Editing a nanobody against an HTH cro/C1-type protein

The target is an HTH cro/C1-type domain-containing protein from Lentilactobacillus diolivorans.

Target sequence: MDITMSETTDMINELSREDPQFAKGIQHYRQQYRCADAIEKLRKRAKLTQTQLGDLVGAPQSAVARWERGDANITMKTLEKIAEATHTQLDIKFVKDNE

Starting nanobody, numbered sequentially along the chain: DVQLVESGGGLVQAGGSLGLSCAASGTFFDDGELGWYRQAPGKQREMVATSLNIFFNAYADSAKGRFTISRDNAKNTVYLQMNSLKPEDTAVYYCNYVVEPVPGVVYDYWGQGTQVTVSS

This is the structural model for those sequences.
């Protein structure tokens, strides 16, 4: 059965409403990967390969790949270099914990 | 499916401010990307500001220090506050929502746009 994105979104939202443990798990997963997610989105918007981004920020492709998987710590200094390389101004928000 | 409706456009004098909003018929994911794009006549559509996810925003250099994106997932709404407007900001402004709920399946939604005109 093919499920559209709208149907998938509705299922996740419904499960989150019905099961607080499921909702908490989804929230933790998303928080863990949000920096990695942002780096990948910035790189792709700039139409850069991981090697090209690495060249611009002084890092090997393997480091960029780990950043985009969430497998490695990244410094604020490196995030600033990524923003410069992608011709954007990056703003980081801290969301209040509602638990 | 998700429908996006922009509002808040209009005519404003240079140096003025406008607040744009975009209401959605569905819920935004925290990792969903919400963006404001603009297109002036005869030009390519360009990014102005994007909420990459709930923790990270990115701005085009042309918007630096003047525009602020914010999102309110509880209200299914994304905003663009535009200050110190210039005639070159004149364009149709579009709301965009991009989400990949399953790896490899990308959904890309656009509003119909709202006109912003900045007079000199």
């Amino acid at each position: 059965m093919d499920i559209t994105m709208s149907e998938t979104t509705d299922m996740i939202n419904e499960l989150s409403r019905e099961d607080p443990q499921f909702a908490k798990g989804i929230q933790h997963y998303r928080q863990q990967y949000r920096c990695a997610d942002a780096i990948e989105k910035l790189r792709k918007r700039a139409k850069l390969t991981q090697t090209q981004l690495g060249d611009l920020v002084g890092a090997p492709q393997s480091a960029v790949a780990r950043w985009e998987r969430g497998d490695a710590n990244i410094t604020m200094k490196t995030l600033e270099k990524i923003a410069e390389a992608t011709h954007t101004q990056l703003d980081i928000k801290f969301v209040k914990d509602n638990e | 499916d998700v429908q996006l409706v922009e509002s808040g456009g209009g005519l404003v004098q240079a140096g003025g401010s406008l607040g744009l909003s975009c209401a959605a018929s569905g819920t935004f994911f925290d990792d969903g990307e919400l963006g404001w794009y603009r297109q002036a006549p005869g030009k390519q559509r360009e990014m102005v500001a994007t909420s990459l996810n709930i923790f990270f925003n990115a701005y085009a250099d042309s918007a630096k220090g003047r525009f602020t994106i914010s999102r309110d997932n509880a209200k299914n709404t994304v905003y663009l506050q535009m200050n110190s407007l210039k005639p070159e900001d004149t364009a149709v402004y579009y709301c965009n929502y991009v989400v990949e709920p399953v790896p490899g399946v990308v959904y890309d939604y656009w509003g119909q746009g709202t006109q912003v005109t900045v007079s000199s």

All structures and effects described here come from computation, not from experiment.

What does F29W do in the binder's CDR1?

Result: Predicted binding is essentially unchanged, and the starting design remains the running best. Neither Phe29 nor the larger tryptophan makes lasting contact with the target.

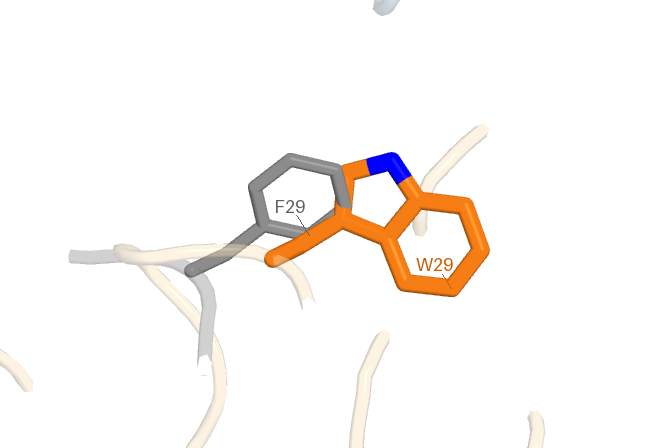
F29W, with no target residue near enough to draw; close-ups show old side chains in gray, new ones in orange and target residues in blue. Dashes in these pictures mark polar contacts in a single prediction; the text follows the consensus of the predictions, so the two can differ.

What if Y59F removes a hydroxyl in CDR2?

Result: The variant is predicted to bind about as well and is not kept. Binder residue 59 hydrogen-bonds to the target's Gln89 backbone to backbone, which needs no hydroxyl. Phenylalanine preserves that bond and adds contact with target Asp91, to no evident benefit.

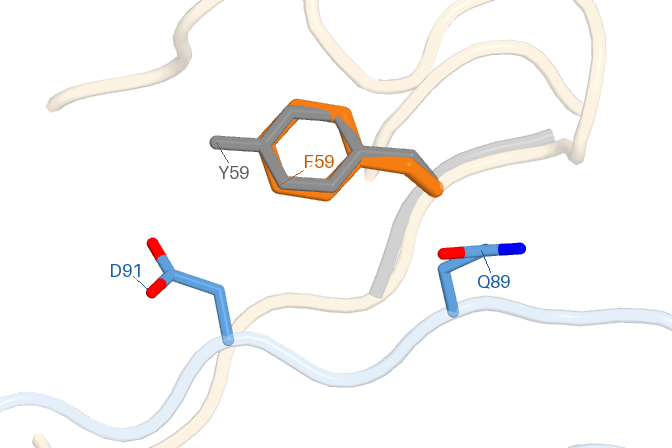
Y59F with the target's Gln89 and Asp91.

How do L52D in CDR2 and Y107W in CDR3 fare together?

Result: The pair is predicted to impair binding severely, and no reliable complex emerges. The binder's Leu52 rests against the target's Ala38, Lys41 and Leu42, while its Tyr107 has no stable contact. Placing a charge on that largely nonpolar patch is the likelier problem.

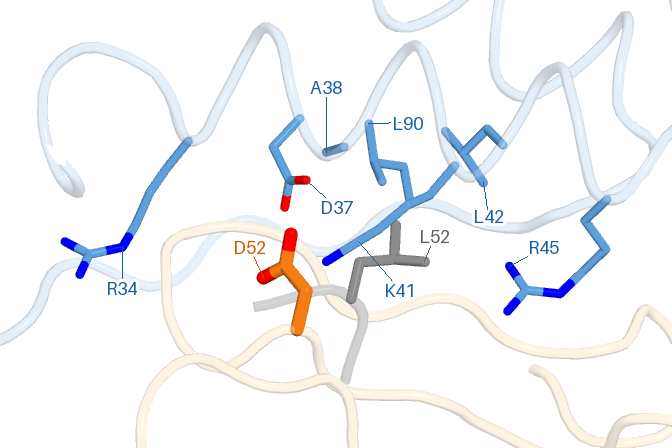
L52D with target residues including Ala38, Lys41 and Leu42.

Does I54T in CDR2 make a difference?

Result: Predicted binding hardly moves, so the running best stands. The binder's Ile54 leans on target Arg34, whereas the smaller, polar threonine only grazes Arg34 and Lys93. That contact seems to contribute little.

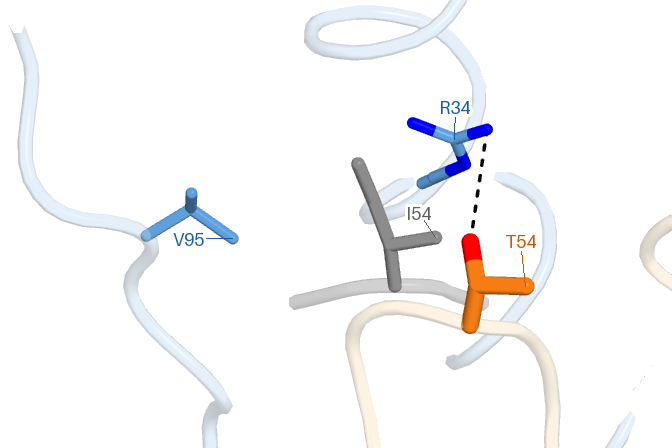
I54T with the target's Arg34 and Val95.

What happens with N53H and Y59G, both in CDR2?

Result: This variant is predicted to bind far more weakly and cannot be placed reliably. The binder's Asn53 hydrogen-bonds to the target's Asp37 and to the backbone of Arg34, an arrangement histidine may not reproduce. Glycine could also loosen the binder strand that pairs with target Gln89, so either edit may be responsible.

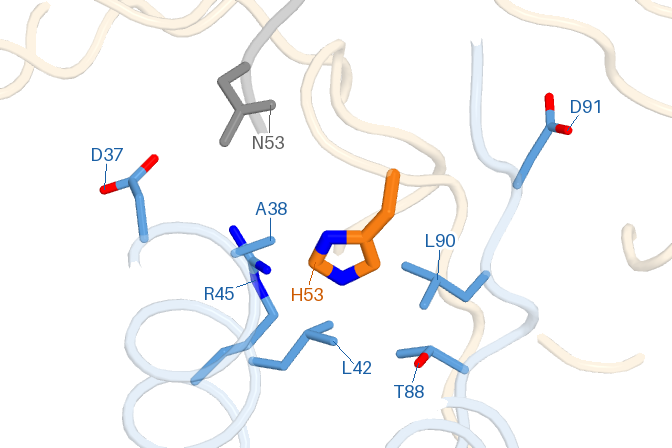
N53H with target residues including Asp37 and Ala38.

And N53L combined with Y59F?

Result: A large loss of binding is predicted, with no trustworthy pose. Y59F alone is neutral, which points to N53L. Leucine resembles asparagine in size, but its side chain cannot hydrogen-bond to the target's Asp37 or Arg34 backbone.

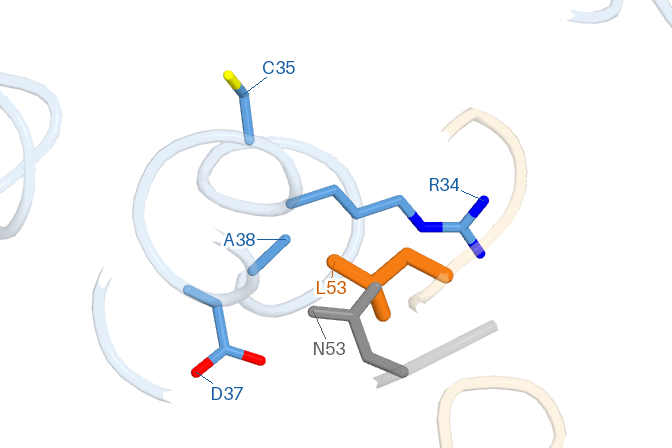
N53L with the target's Arg34, Cys35, Asp37 and Ala38.

What comes of L52M in CDR2 with V99L and Y107W in CDR3?

Result: The predicted effect is negligible, and none of the edits is kept. The binder's Met52 covers target Ala38, Lys41 and Leu42 just as leucine does. Its Trp107 reaches target Met5, while residue 99 loses a faint touch there. The tolerance of Y107W here strengthens the case against L52D.

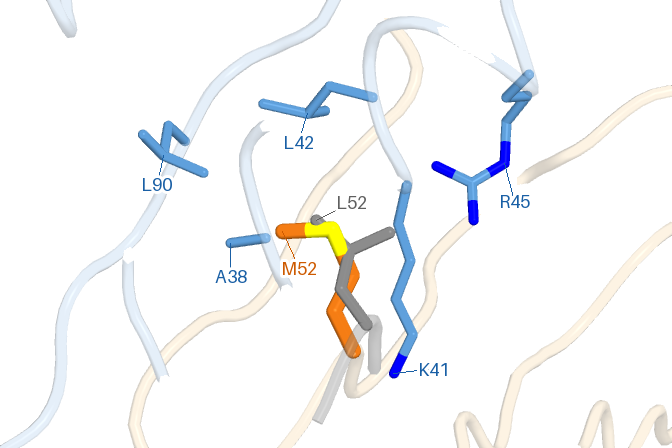
L52M with target residues including Ala38, Lys41 and Leu42.

How does the binder respond to Y59T in CDR2 and V98R in CDR3?

Result: It is predicted to bind more tightly, and this variant becomes the running best. The binder's Thr59 retains the backbone bond to target Gln89, and its Asp61 gains one to target His87. Threonine suits extended strands, which may help this pairing. Unlike valine, the binder's Arg98 reaches target Arg45, though it brings like charges together. Neither edit can be credited separately.

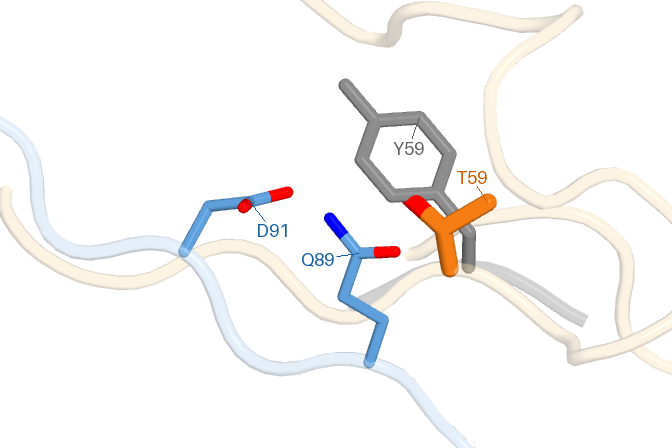
Y59T with the target's Gln89 and Asp91.

What about E33D, which shortens an acidic side chain in CDR1?

Result: This edit is predicted to improve binding greatly and is carried forward. The binder's Glu33 lies against target Lys41 and Arg45 and forms a salt bridge with the latter. Aspartate keeps the bridge and the Lys41 contact but no longer presses against Arg45. A shorter, less flexible side chain may hold the bridge at lower cost, though the contacts alone do not explain so large a gain.

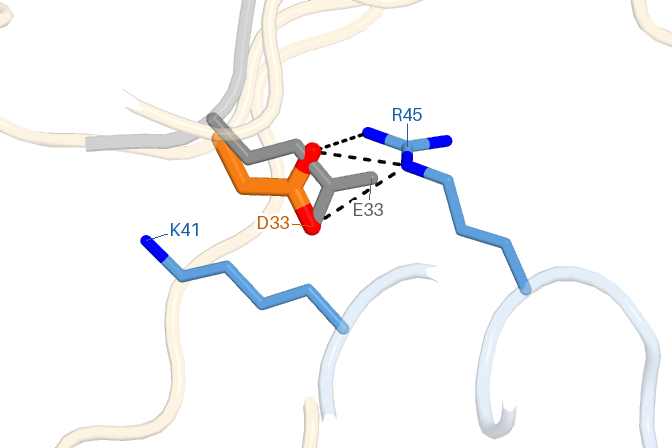
E33D with the target's Lys41 and Arg45.

What follows from L52F and N53F in CDR2 plus E100S in CDR3?

Result: The binder is predicted to bind much more weakly, in a shifted pose. Its Phe52 loses target Leu42 and the backbone bond to Lys41, and its Phe53 touches target Arg34 without asparagine's hydrogen bonds. Binder residue 100 trades a salt bridge with target Lys44 for contacts with Tyr29 and Tyr33. The adjacent rings probably fit this site poorly.

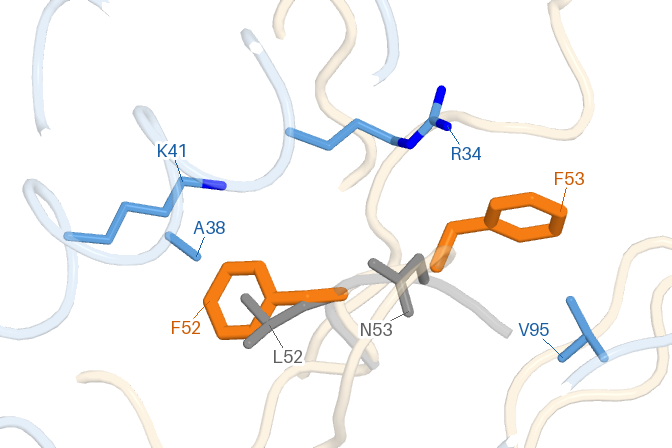
L52F and N53F with the target's Arg34, Ala38, Lys41 and Val95.

What if D33E in CDR1 accompanies F56L in CDR2?

Result: The combination is predicted to impair binding heavily. The binder's Phe56 spans target Arg34, Cys35, Ala38, Leu90 and Ile92, where helix meets strand, and leucine loses Cys35 and Leu90. Poorer filling may matter, but D33E also reverses a large gain and could account for the drop itself.

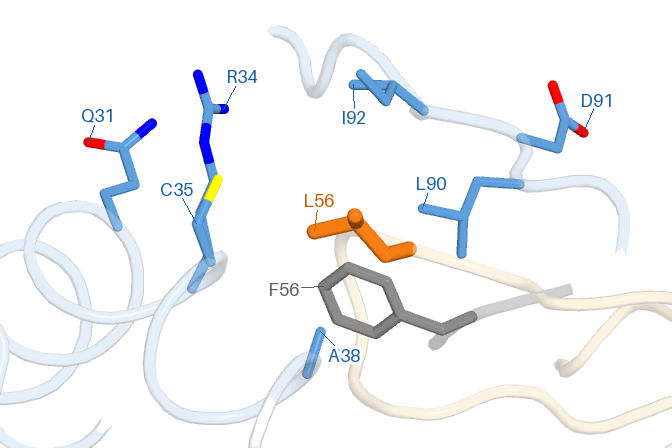
F56L with target residues including Cys35, Ala38, Leu90 and Ile92.

And D33E with F55V in CDR2?

Result: Predicted binding is weaker, so the running best is unchanged. The binder's Val55 keeps target Arg34 and the backbone bond to Lys93 but gives up phenylalanine's contacts with Arg30, Gln31 and Val95. Since glutamate is back at binder position 33, the loss cannot be pinned on the missing ring.

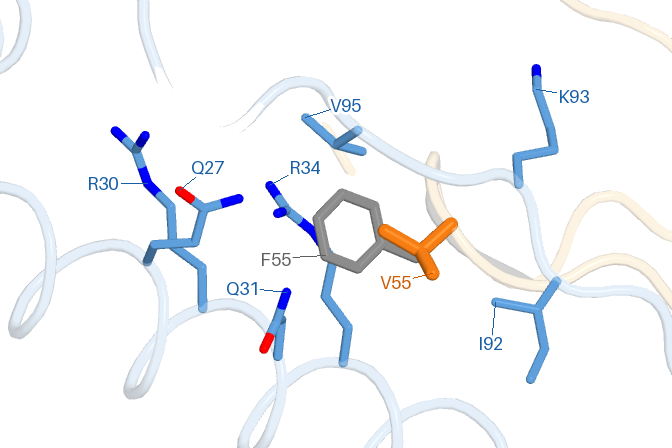
F55V with target residues including Arg30, Gln31, Arg34 and Val95.

What is the effect of G35R in CDR1 with L52A and F55Y in CDR2?

Result: The variant is predicted to bind far more weakly, and its placement is uncertain. The binder's Gly35 just brushes target Arg45, so arginine there could add crowding and repulsion. Alanine at binder position 52 would cover less of target Ala38 and Leu42, and Tyr55 adds a hydroxyl to the binder's ring. Their shares cannot be separated.

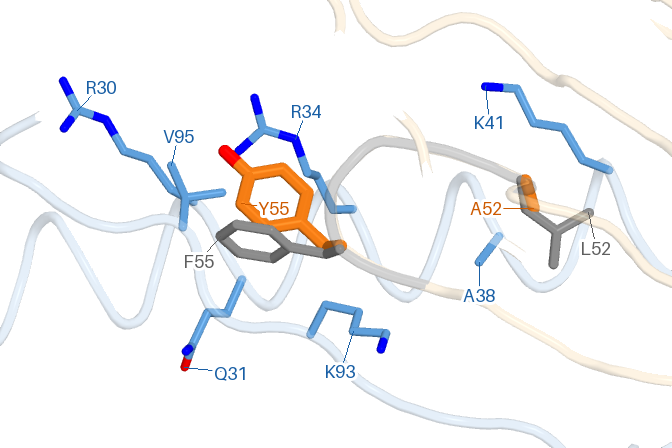
F55Y and L52A with target residues including Arg34, Ala38, Lys41 and Val95.

How do I54L and F55A in CDR2 work with E100S in CDR3?

Result: Together they are predicted to improve binding, giving a new running best. The binder's Leu54 and Ala55 both still touch target Arg34, and Ala55 keeps the backbone bond to Lys93, so the ring appears dispensable. Its Ser100 has no lasting contact, shedding both the salt bridge to target Lys44 and a possible repulsion from Glu40. Which edit helps is unresolved.

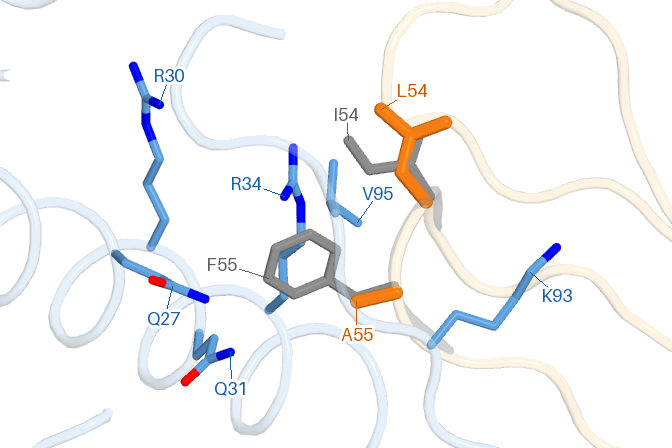
F55A and I54L with target residues including Arg34, Lys93 and Val95.

What do D33Y in CDR1 and A55E in CDR2 bring?

Result: They are predicted to impair binding sharply, leaving no dependable pose. Tyrosine cannot form the salt bridge from the binder's Asp33 to target Arg45, a plausible cause. Glutamate also puts a longer, charged group where the binder's Ala55 meets target Arg34.

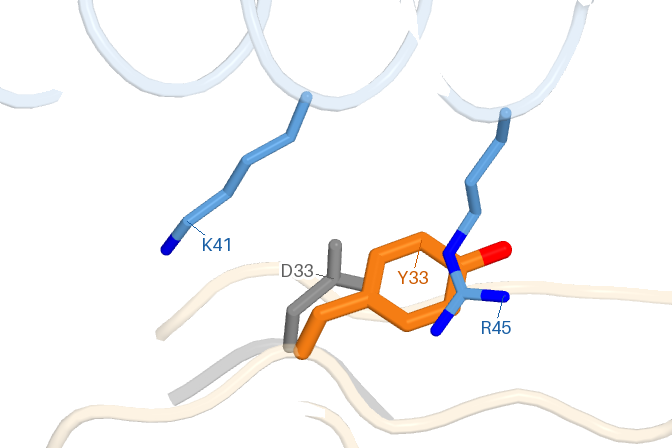
D33Y with the target's Lys41 and Arg45.

What about adding positive charge through D31R in CDR1 and L54R and N57K in CDR2?

Result: Far weaker binding is predicted, and the complex cannot be modelled reliably. The binder's Asp31 forms a salt bridge with target Arg34, which its Leu54 also touches, so arginines at both positions would probably be repelled. Its Asn57 bonds to target Asp91 through the backbone, leaving lysine's role unclear.

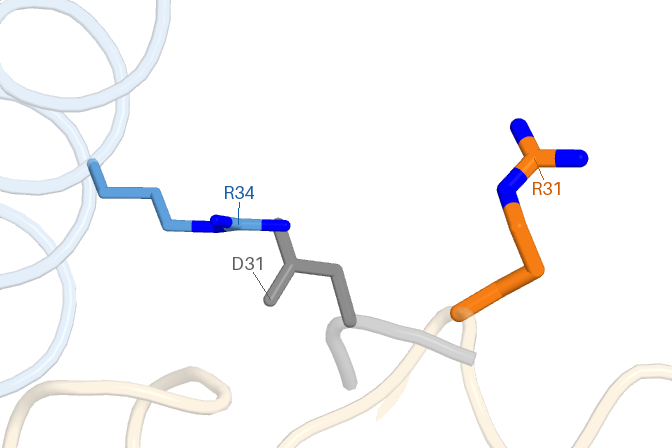
D31R with the target's Arg34.

How do D33E in CDR1, A55K in CDR2 and V106I in CDR3 combine?

Result: This variant is predicted to bind much more weakly and finds no convincing pose. D33E again undoes a favorable edit, and lysine at binder position 55 would bring positive charge near target Arg34 and Lys93. The binder's Val106 has no stable contact, making V106I a less likely cause.

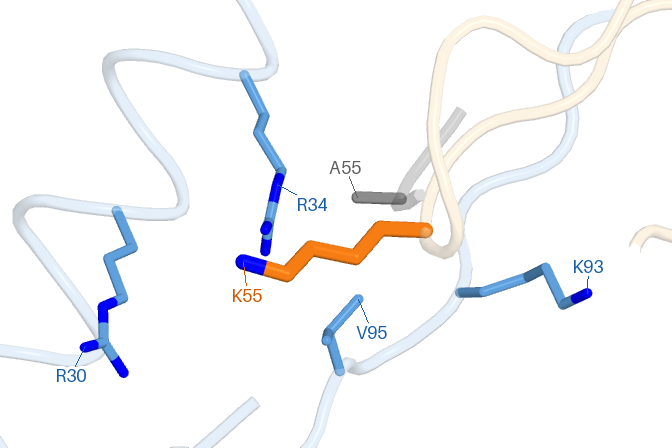
A55K with the target's Arg30, Arg34, Lys93 and Val95.

What happens with L54I and F56Y in CDR2 and N96L in CDR3?

Result: The edits are predicted to impair binding greatly and are not kept. The binder's Ile54 and Tyr56 retain the old contacts and add target Val95 and Leu90 respectively. However, its Leu96 loses asparagine's hydrogen bond to target Arg45, its Arg98 loses contact there, and its Asp31 no longer bonds to target Lys41. These losses may outweigh the added contacts, and tyrosine's hydroxyl may sit poorly among nonpolar neighbors.

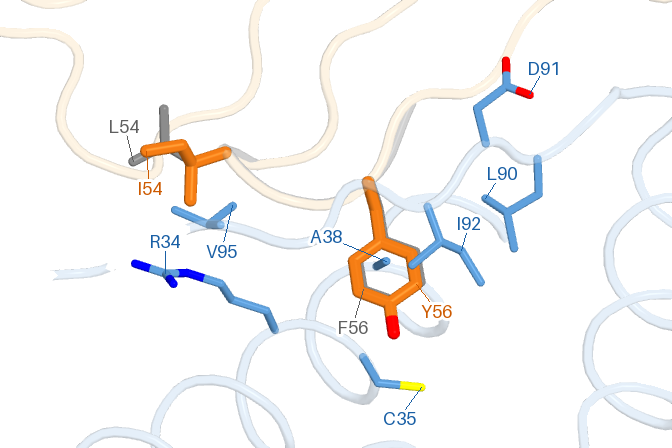
F56Y and L54I with target residues including Arg34, Leu90, Ile92 and Val95.

Which design is best overall?

The variant carrying E33D, I54L, F55A, Y59T, V98R and E100S is predicted to bind far more tightly than the starting nanobody, with a confidently modelled interface.

Final sequence: DVQLVESGGGLVQAGGSLGLSCAASGTFFDDGDLGWYRQAPGKQREMVATSLNLAFNATADSAKGRFTISRDNAKNTVYLQMNSLKPEDTAVYYCNYRVSPVPGVVYDYWGQGTQVTVSS

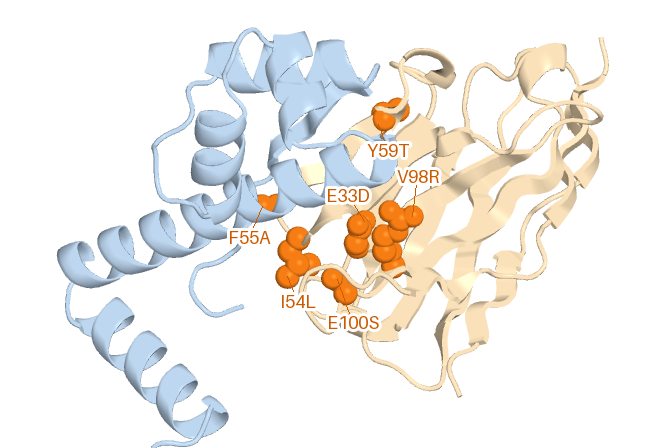
The final complex, with the target pale blue, the binder pale orange and side chains that differ from the start as orange spheres.

What does this target want from a binder?

Along the target's basic helix, the predictions favor acidic and hydrogen-bonding partners. On the binder, these are Asp31 facing target Arg34, Asp33 rather than glutamate facing Arg45, and Asn53 bonding to Asp37 and the Arg34 backbone. The binder's Tyr37 and Asn96 also hydrogen-bond to target Arg45.

For the nonpolar patch around target Ala38, Leu42 and Ile92, they favor leucine or methionine at binder position 52 and phenylalanine at 56, although 56 is never varied alone. Binder positions 55, 57, 59 and 61 pair with target Lys93, Asp91, Gln89 and His87 through the backbone, and small side chains suffice at 55 and 59.

The predictions argue against losing Asn53 or Asp33 and, less directly, against a charged, tiny or aromatic residue at binder position 52 or added positive charge near target Arg34. The binder's Arg98 beside target Arg45 shows that like charges are not excluded everywhere.